The target is 4-diphosphocytidyl-2-C-methyl-D-erythritol kinase from Rhodospirillum rubrum.

Target sequence: MTAVFPAADSVIEAACAKVNLTLHVTGRRANGYHDLDSLVVFSGAHDTLIACPAEGLSLAMTGPTAALLDAEDDNIILRAARRLAERAGHRPDARLTLIKRLPVAAGIGGGSADGAATLRALSRLWKIALPQAEMLTLAAELGADVPVCLVGKAVTMAGIGDHLTPAPPLPEAWLLLVNPRRAVPTPQVFKARQGGFSAANPLTESPASAQALAEALKRRTNDLAEPARRIEPVIDEVLRTLAALPGCLLARMSGSGATCFGLFADQTSADFGMASLRETHGSWWASADRLIGDTARVPAALAV

Starting binder sequence: MLRRLREIAREKGFDEKEFEKLLEVFEKFYENYQKHYGDIDIFNDKVYEFLFEDYAEAYKVNRKR

Folding the sequences together gives this model.
Amino acid sequence: MTAVFPAADSVIEAACAKVNLTLHVTGRRANGYHDLDSLVVFSGAHDTLIACPAEGLSLAMTGPTAALLDAEDDNIILRAARRLAERAGHRPDARLTLIKRLPVAAGIGGGSADGAATLRALSRLWKIALPQAEMLTLAAELGADVPVCLVGKAVTMAGIGDHLTPAPPLPEAWLLLVNPRRAVPTPQVFKARQGGFSAANPLTESPASAQALAEALKRRTNDLAEPARRIEPVIDEVLRTLAALPGCLLARMSGSGATCFGLFADQTSADFGMASLRETHGSWWASADRLIGDTARVPAALAV
Amino acid sequence: MLRRLREIAREKGFDEKEFEKLLEVFEKFYENYQKHYGDIDIFNDKVYEFLFEDYAEAYKVNRKR
């Protein structure tokens, strides 16, 4: 065997799914951007980014959803690598491997999570210690959701998605993520939205249980769900199917869709739900994993 | 554990000699990985096996480069 890759000094970072447990559209700015109030958490469902020392910059992609990726040069992972190297005065020398598991363009921030994981992995590999504010500025240049993915903690997201404050502590819970393998472009969902705006209603008290969390979430919405359902009616079937699973406390769309989540109080109920979906809707993508409030304390493999 | 890792490697197309080399390098990697997370008490055989699976997948895809 002539090649040893990854090397022992390689680094691995998880690119966890970003999940909007709530999403209120609270206003529209003169420049056309929308004001949001969203509770953002993470799932143990993740892509894996591996960075190895090398001369030059390269990216290999593999994994069950990798075939759906665009092979364009302007990949967020390569952009993240080049921009971090430029900012830190470092050569952009790395051999990058992405194991893609999350569905593409799915309302759970998979590409933004990959970008954030790249920034974290290369900071470790290259031994760069940029201040957090500088890292967040860099993240924002890569994409709107990259900052929240880089923070990797449960937050209340406000403004146009650029104002992040800590969420209250969340109870232990599980998320069953389901995607019907249909892309729903975010700009089209915002354009299709009709009617007035919702009041901001951030979660301010820590729910004591997954059941209490579900009750608190039921007093909030995803304001993008109605327009997304008009664009992609299969979302109704996903939500109905999730809501019917034994132990499902709440079914709701994440972000602009098409991914939906079911909230569960325990791992056994979530795993049973996933197994049921594999029998009845085998063409759908599904993953049952922990609700994650701080990805920094979770090894890349925790969600298995 | 070792039997389970062999199954993972076999499923990815590694023969026994390749597996032994992969495991040797992975074990050094795993020590460094644990140091990064400090005193996290959730490291267990399941985490070890999953990280090995991802490490082996990266190795497999890159030996074709």

All structures and binding outcomes here are computed predictions, and none comes from an assay.

## Design 1: Y55F+E57N

In the binder's third helix, Tyr55 hydrogen-bonds to the backbone of target Pro6 and Ala7, while Glu57 hydrogen-bonds to target Thr62 and lies against Ile99. True or false: Y55F+E57N is predicted to weaken the starting binder's hold on the target.

Result: True, predicted binding is far weaker, with no reliable pose. Phenylalanine lacks the hydroxyl and asparagine has less reach than glutamate, but their effects cannot be separated here.

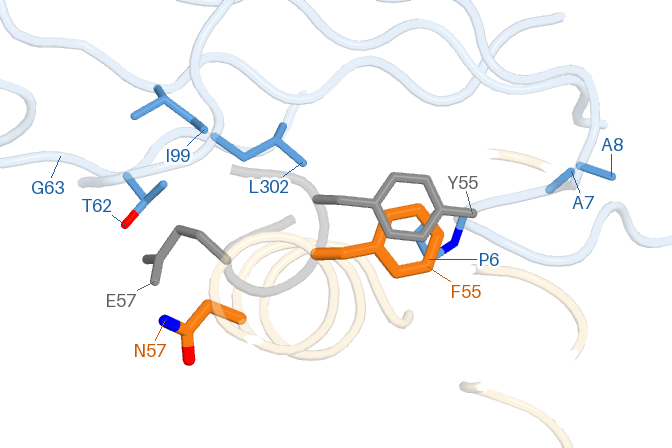
Y55F+E57N near target Pro6, Ala7, Thr62 and Ile99, with old side chains gray, new ones orange and target residues blue. The close-ups each come from a single predicted structure, whose polar contacts are dashed; the discussion ignores those that don't recur across predictions.

## Design 2: F29H+F50N

Binder Phe29, in the second helix, rests on target Ala8, Ser10 and Ile12. Binder Phe50, in the third, meets the target's His46. How does F29H+F50N change predicted affinity?

Result: It probably lowers it. His29 keeps Ala8 and Ser10 but loses Ile12, and Asn50 only grazes target Ala301 and Val304. A smaller, more polar ring may cover Ile12 poorly, though either substitution could be responsible.

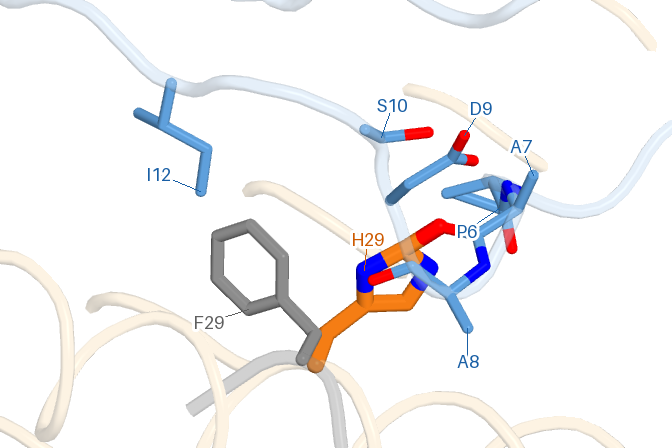
F29H beside target Ala8, Ser10 and Ile12.

## Design 3: N32P+Y37R

In the binder's second helix, Asn32 hydrogen-bonds to the backbone of target Ala8, and Tyr37 leans on target Pro299. Is N32P+Y37R expected to keep, gain or lose binding?

Result: It is likely to lose a great deal, and its position on the target is uncertain. Proline cannot donate that hydrogen bond and tends to break helices, while arginine replaces a ring well suited to stacking on Pro299. Either could matter.

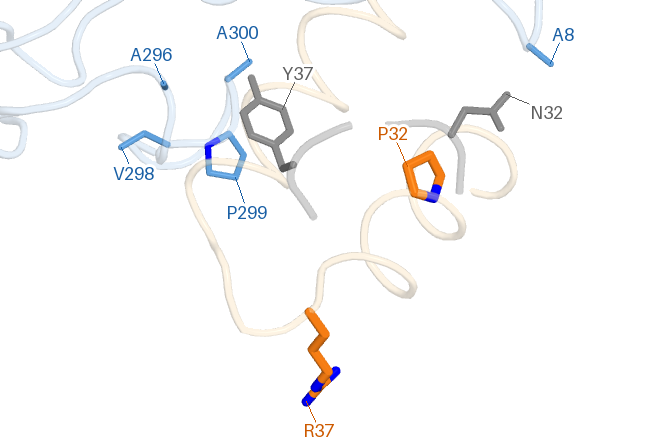
N32P+Y37R laid onto the earlier pose, near target Ala8 and Pro299.

## Design 4: E18F+F43L

Neither Glu18, in the binder's second helix, nor Phe43, in a binder loop, touches the target consistently. Does E18F+F43L gain or lose predicted affinity compared with the best design so far?

Result: It loses heavily in the prediction, with no dependable pose. The contacts do not explain this. The binder's own fold may be disturbed, or the starting pose may be easy to upset.

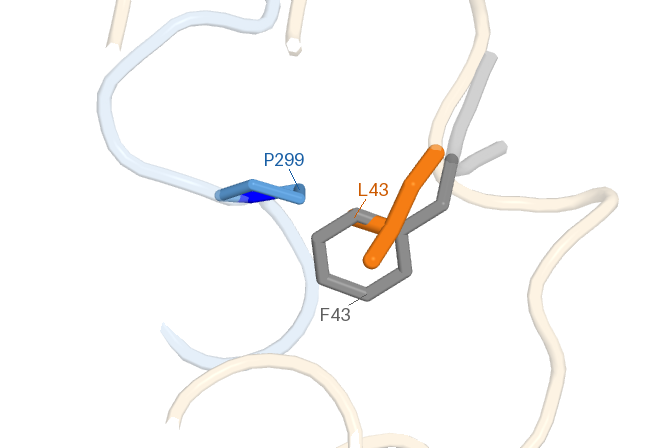
F43L overlaid on the earlier pose, with target Pro299.

## Design 5: K28R+Y59Q

Binder Lys28, in the second helix, just brushes target Ala8. Binder Tyr59, in the third, lies across target Val4, Phe5 and Pro6. True or false: K28R+Y59Q makes a weaker binder in the model.

Result: True, the modelled binder is much weaker and finds no convincing placement. K28R keeps its charge, so the likelier cause is losing a broad aromatic ring from a nonpolar stretch of the target, although Y59Q is not tested alone.

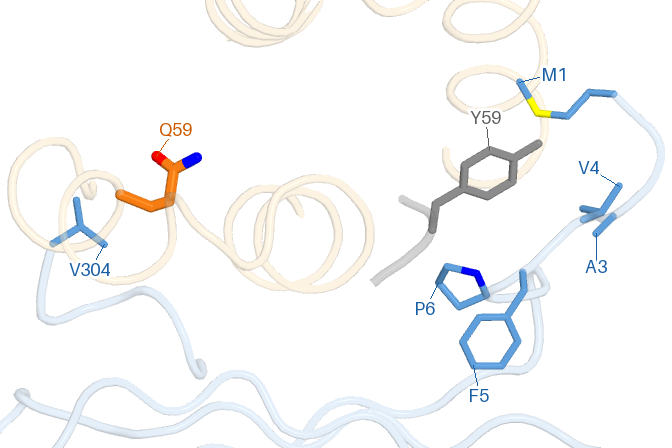
Y59Q placed on the earlier pose, beside target Val4, Phe5 and Pro6.

## Design 6: V25I+Y55K

Val25, in the binder's second helix, touches target Val4 and Ala8. Binder Tyr55 sits against Pro6 of the same loop and hydrogen-bonds to the loop's backbone. How does V25I+Y55K change computed affinity?

Result: It probably lowers it sharply, leaving the pose unresolved. Isoleucine adds bulk beside the loop, and lysine brings a charge to nonpolar Pro6. Crowding or a poorly solvated charge could account for the loss.

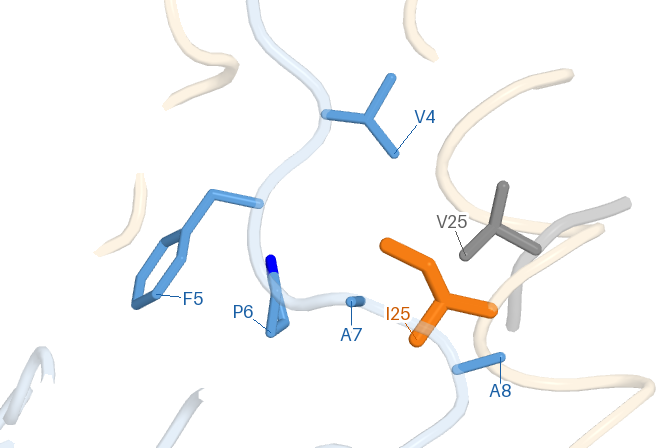
V25I set on the earlier pose, alongside target Val4 to Ala8.

## Design 7: K46R+E57V

Lys46, in the binder's third helix, touches target Val304 and hydrogen-bonds to its backbone. Binder Glu57 meets the target's strands at Thr62 and Ile99. Would you expect K46R+E57V to keep, gain or lose binding?

Result: It is likely to lose much of its binding, and no trustworthy pose emerges. Arginine can still donate hydrogen bonds, whereas valine's side chain cannot bond to Thr62 and favors helices less. That suggests E57V as the cause without isolating it.

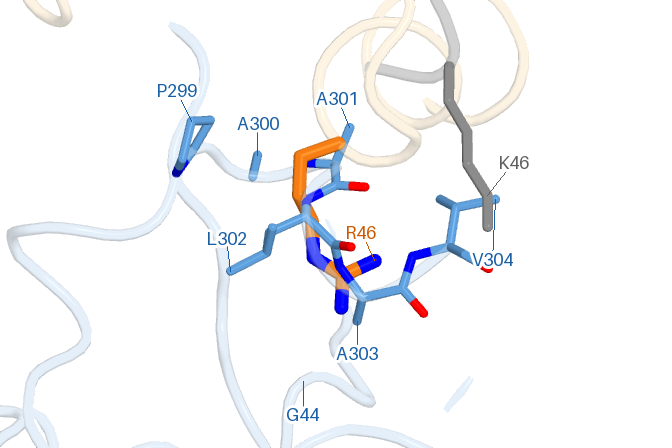
K46R superimposed on the earlier pose, near target Pro299 to Val304.

## Design 8: E57M+A58V

Next to Glu57 and its hydrogen bond to target Thr62, the binder's small Ala58 fits against target Pro6 and Thr97. Does E57M+A58V gain or lose modelled affinity relative to the best design so far?

Result: It loses a large amount of predicted affinity and has no settled pose. Methionine keeps the length of glutamate without its carboxylate, and branched valine may not fit where alanine does. All three replacements of Glu57 fare badly, though each comes with a second substitution.

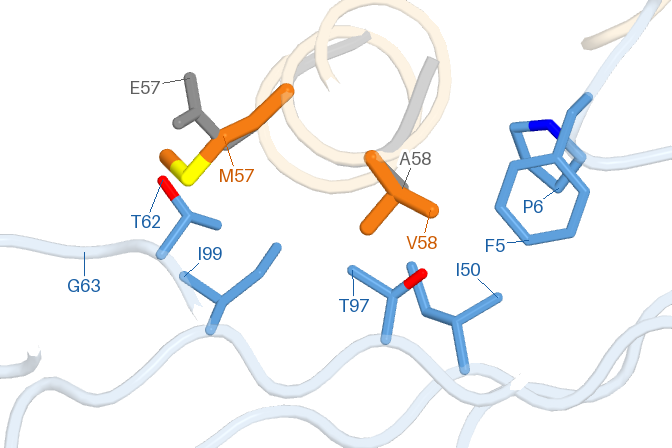
E57M+A58V laid onto the earlier pose, among target Pro6, Thr62, Thr97 and Ile99.

## Design 9: I42Q+L51I

Ile42, in a binder loop, contacts target Pro299, and Leu51, in the binder's third helix, contacts target Ile12. True or false: I42Q+L51I is expected to weaken binding.

Result: True, predicted binding falls steeply and the binder cannot be placed reliably. Glutamine makes a nonpolar contact polar, and isoleucine moves the branch closer to the helix backbone. Either may spoil a close hydrophobic fit.

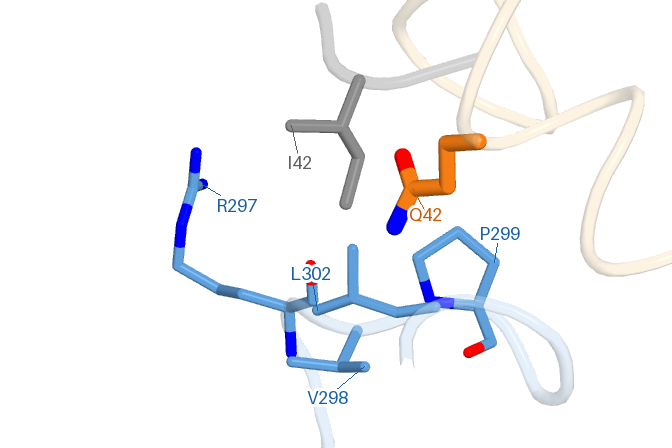
I42Q overlaid on the earlier pose, next to target Pro299 and Leu302.

## Design 10: F50K+D54Y

Binder Phe50 touches the target's His46. One helical turn along, Asp54 forms a salt bridge with target Arg101, hydrogen-bonds to Thr48 and touches Ile99. How does F50K+D54Y change predicted affinity?

Result: It probably lowers it greatly, and the pose becomes doubtful. Tyrosine removes the charge that pairs with Arg101 and needs much more room, while lysine adds a positive charge nearby. Both plausibly hurt.

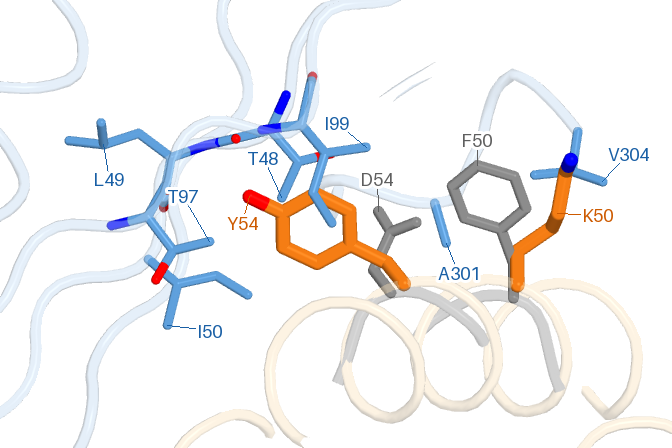
F50K+D54Y placed on the earlier pose, near target Thr48, Ile99 and Ala301.

## Design 11: V25N+Y55F

Binder Val25 touches target Val4 and Ala8, while binder Tyr55 hydrogen-bonds to the backbone of Pro6 and Ala7 between them. Is V25N+Y55F expected to keep, gain or lose binding?

Result: It is likely to gain binding, and both substitutions carry forward into the new best design so far. Phe55 stays against Pro6, and Asn25 now hydrogen-bonds to that residue's backbone, perhaps taking over from the lost hydroxyl. Binder Lys28 and Val47 also gain contacts with target Ala8 and Leu302, respectively. Y55F is therefore compatible with a predicted gain, which casts more suspicion on E57N in design 1.

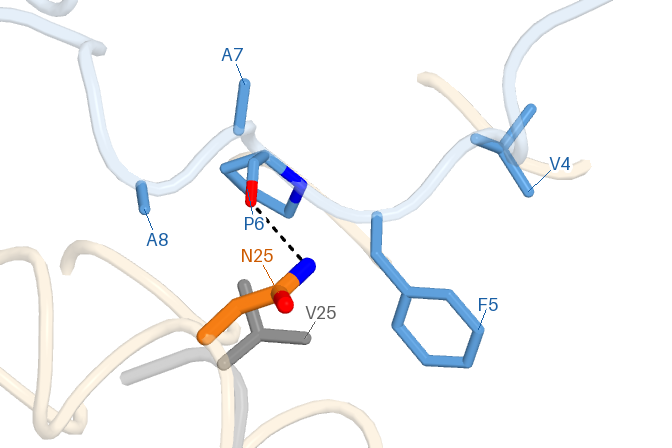
V25N beside the target loop from Val4 to Ala8.

## Design 12: K21E+N25V

In the best design so far, Lys21 of the second helix touches target Phe5, and Asn25 bonds to the backbone of target Pro6. Does K21E+N25V gain or lose predicted affinity?

Result: Neither; predicted affinity is about the same, and the pair is not adopted. Glu21 makes no lasting contact, while Val25 rests on target Val4, Ala7 and Ala8. Nonpolar packing may compensate for the hydrogen bond, so Asn25 does not appear essential, even with Phe55 present.

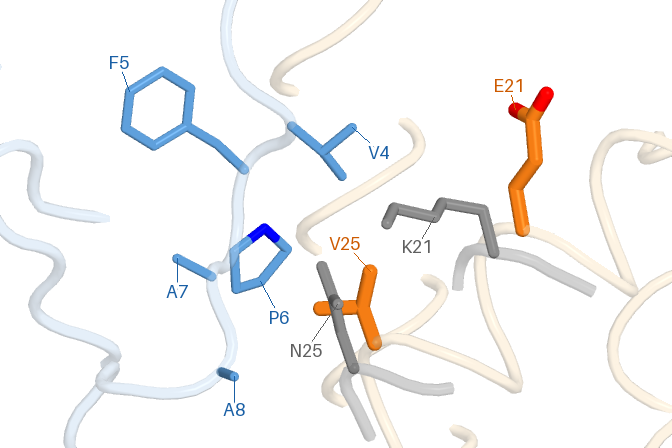
K21E+N25V near target Val4, Phe5, Ala7 and Ala8.

## Design 13: F50D+F55V

Binder Phe50 now touches the target's His46, Arg101 and Ala301, and binder Phe55 sits on target Pro6. True or false: F50D+F55V is predicted to make a weaker binder.

Result: False; modelled binding barely shifts, and the best design so far stands. Asp50 keeps only Ala301, and Val55 still meets Pro6. Binder Asn25 and Phe29 gain contacts with target Phe5 and Pro6, respectively, which may offset the losses. Neither substituted position seems to require an aromatic ring.

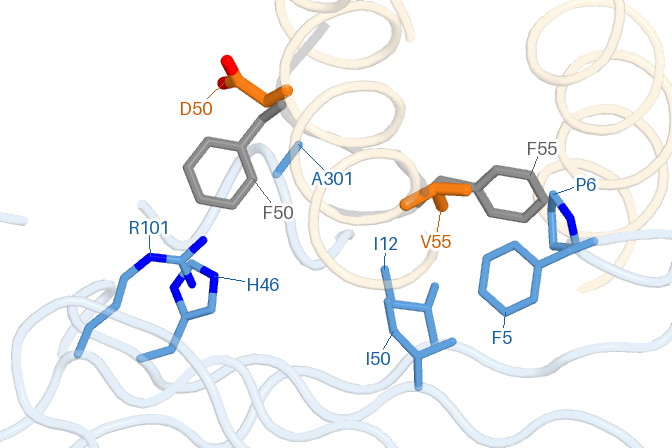
F50D+F55V among target Pro6, His46, Arg101 and Ala301.

## Design 14: F50N+K60R

Binder Phe50 lies against the target's His46, Arg101 and Ala301, while Lys60, late in the binder's third helix, has no regular target contact. How does F50N+K60R change computed affinity?

Result: It probably raises it, and this becomes the best design so far, retaining V25N+Y55F. Asn50 touches Ala301 and hydrogen-bonds to its backbone, and Arg60 reaches target Thr62 with another hydrogen bond. Either or both may explain the gain. F50N also appears in design 2, so that predicted loss may reflect F29H or the different background.

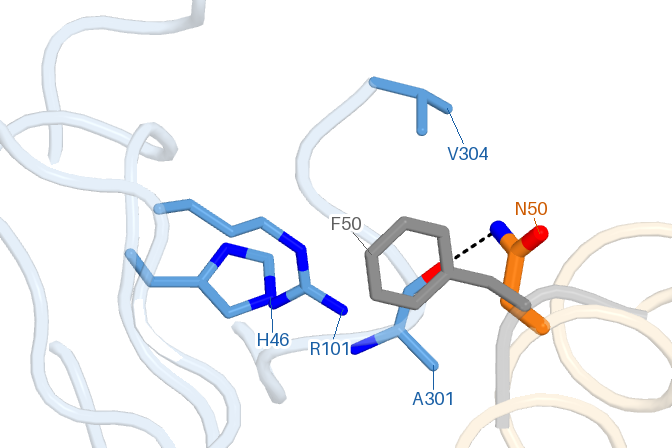
F50N with target His46, Arg101, Ala301 and Val304.

## Design 15: E18D+I42L

In the best design so far, helical Glu18 touches target Phe5, and loop residue Ile42 touches target Leu302. Would you expect E18D+I42L to keep, gain or lose binding?

Result: It is likely to lose binding, so neither substitution is kept. Leu42 still meets Leu302, but the shorter Asp18 no longer holds Phe5. Binder Leu22 also loses Phe5, and Asn25 loses its bond to target Pro6. This suggests that shortening residue 18 loosens the grip on the loop, though I42L may contribute.

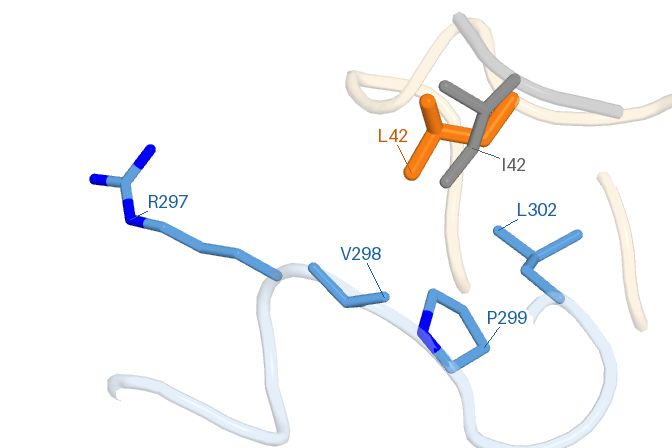
I42L beside target Pro299 and Leu302.

## What the target wants

The best design overall is design 14, which carries V25N+F50N+Y55F+K60R and is predicted to bind better than the starting binder, with a confidently modelled interface.

Final binder sequence: MLRRLREIAREKGFDEKEFEKLLENFEKFYENYQKHYGDIDIFNDKVYENLFEDFAEAYRVNRKR

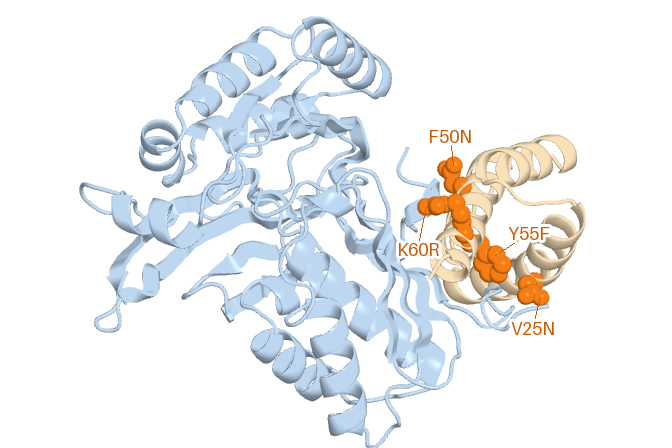
The whole final complex, with the target pale blue, the binder pale orange and side chains that differ from the start as orange spheres.

Because every substitution comes in a pair, the preferences at single positions are inferences.

Along the target's N-terminal stretch, from Val4 to Ile12, the predictions favor close, mostly nonpolar cover. Binder Glu18, Lys21 and Leu22 meet Phe5, although Lys21 appears replaceable. Tyr59 spans Val4 to Pro6, Phe29 covers Ala8 to Ile12, and Leu51 adds to the packing on Ile12. Binder position 55 accepts phenylalanine or valine against Pro6, and position 25 accepts asparagine for a backbone bond or valine for packing.

On the target's strands, the predictions favor polar partners with enough reach: binder Asp54 for Thr48 and Arg101, and binder Glu57 and Arg60 for Thr62. A small Ala58 fits against Thr97. At the target's C-terminal end, they favor binder Tyr33 and Tyr37 on Pro299, Ile42 and Val47 on Leu302, and Asn50 bonding to the backbone of Ala301.

The predictions argue against removing the carboxylates at binder positions 54 and 57, enlarging Ala58, shortening Glu18 or putting proline into the second helix. They also disfavor polar or charged replacements at binder positions 29, 37, 42 and 59, and lysine at 55.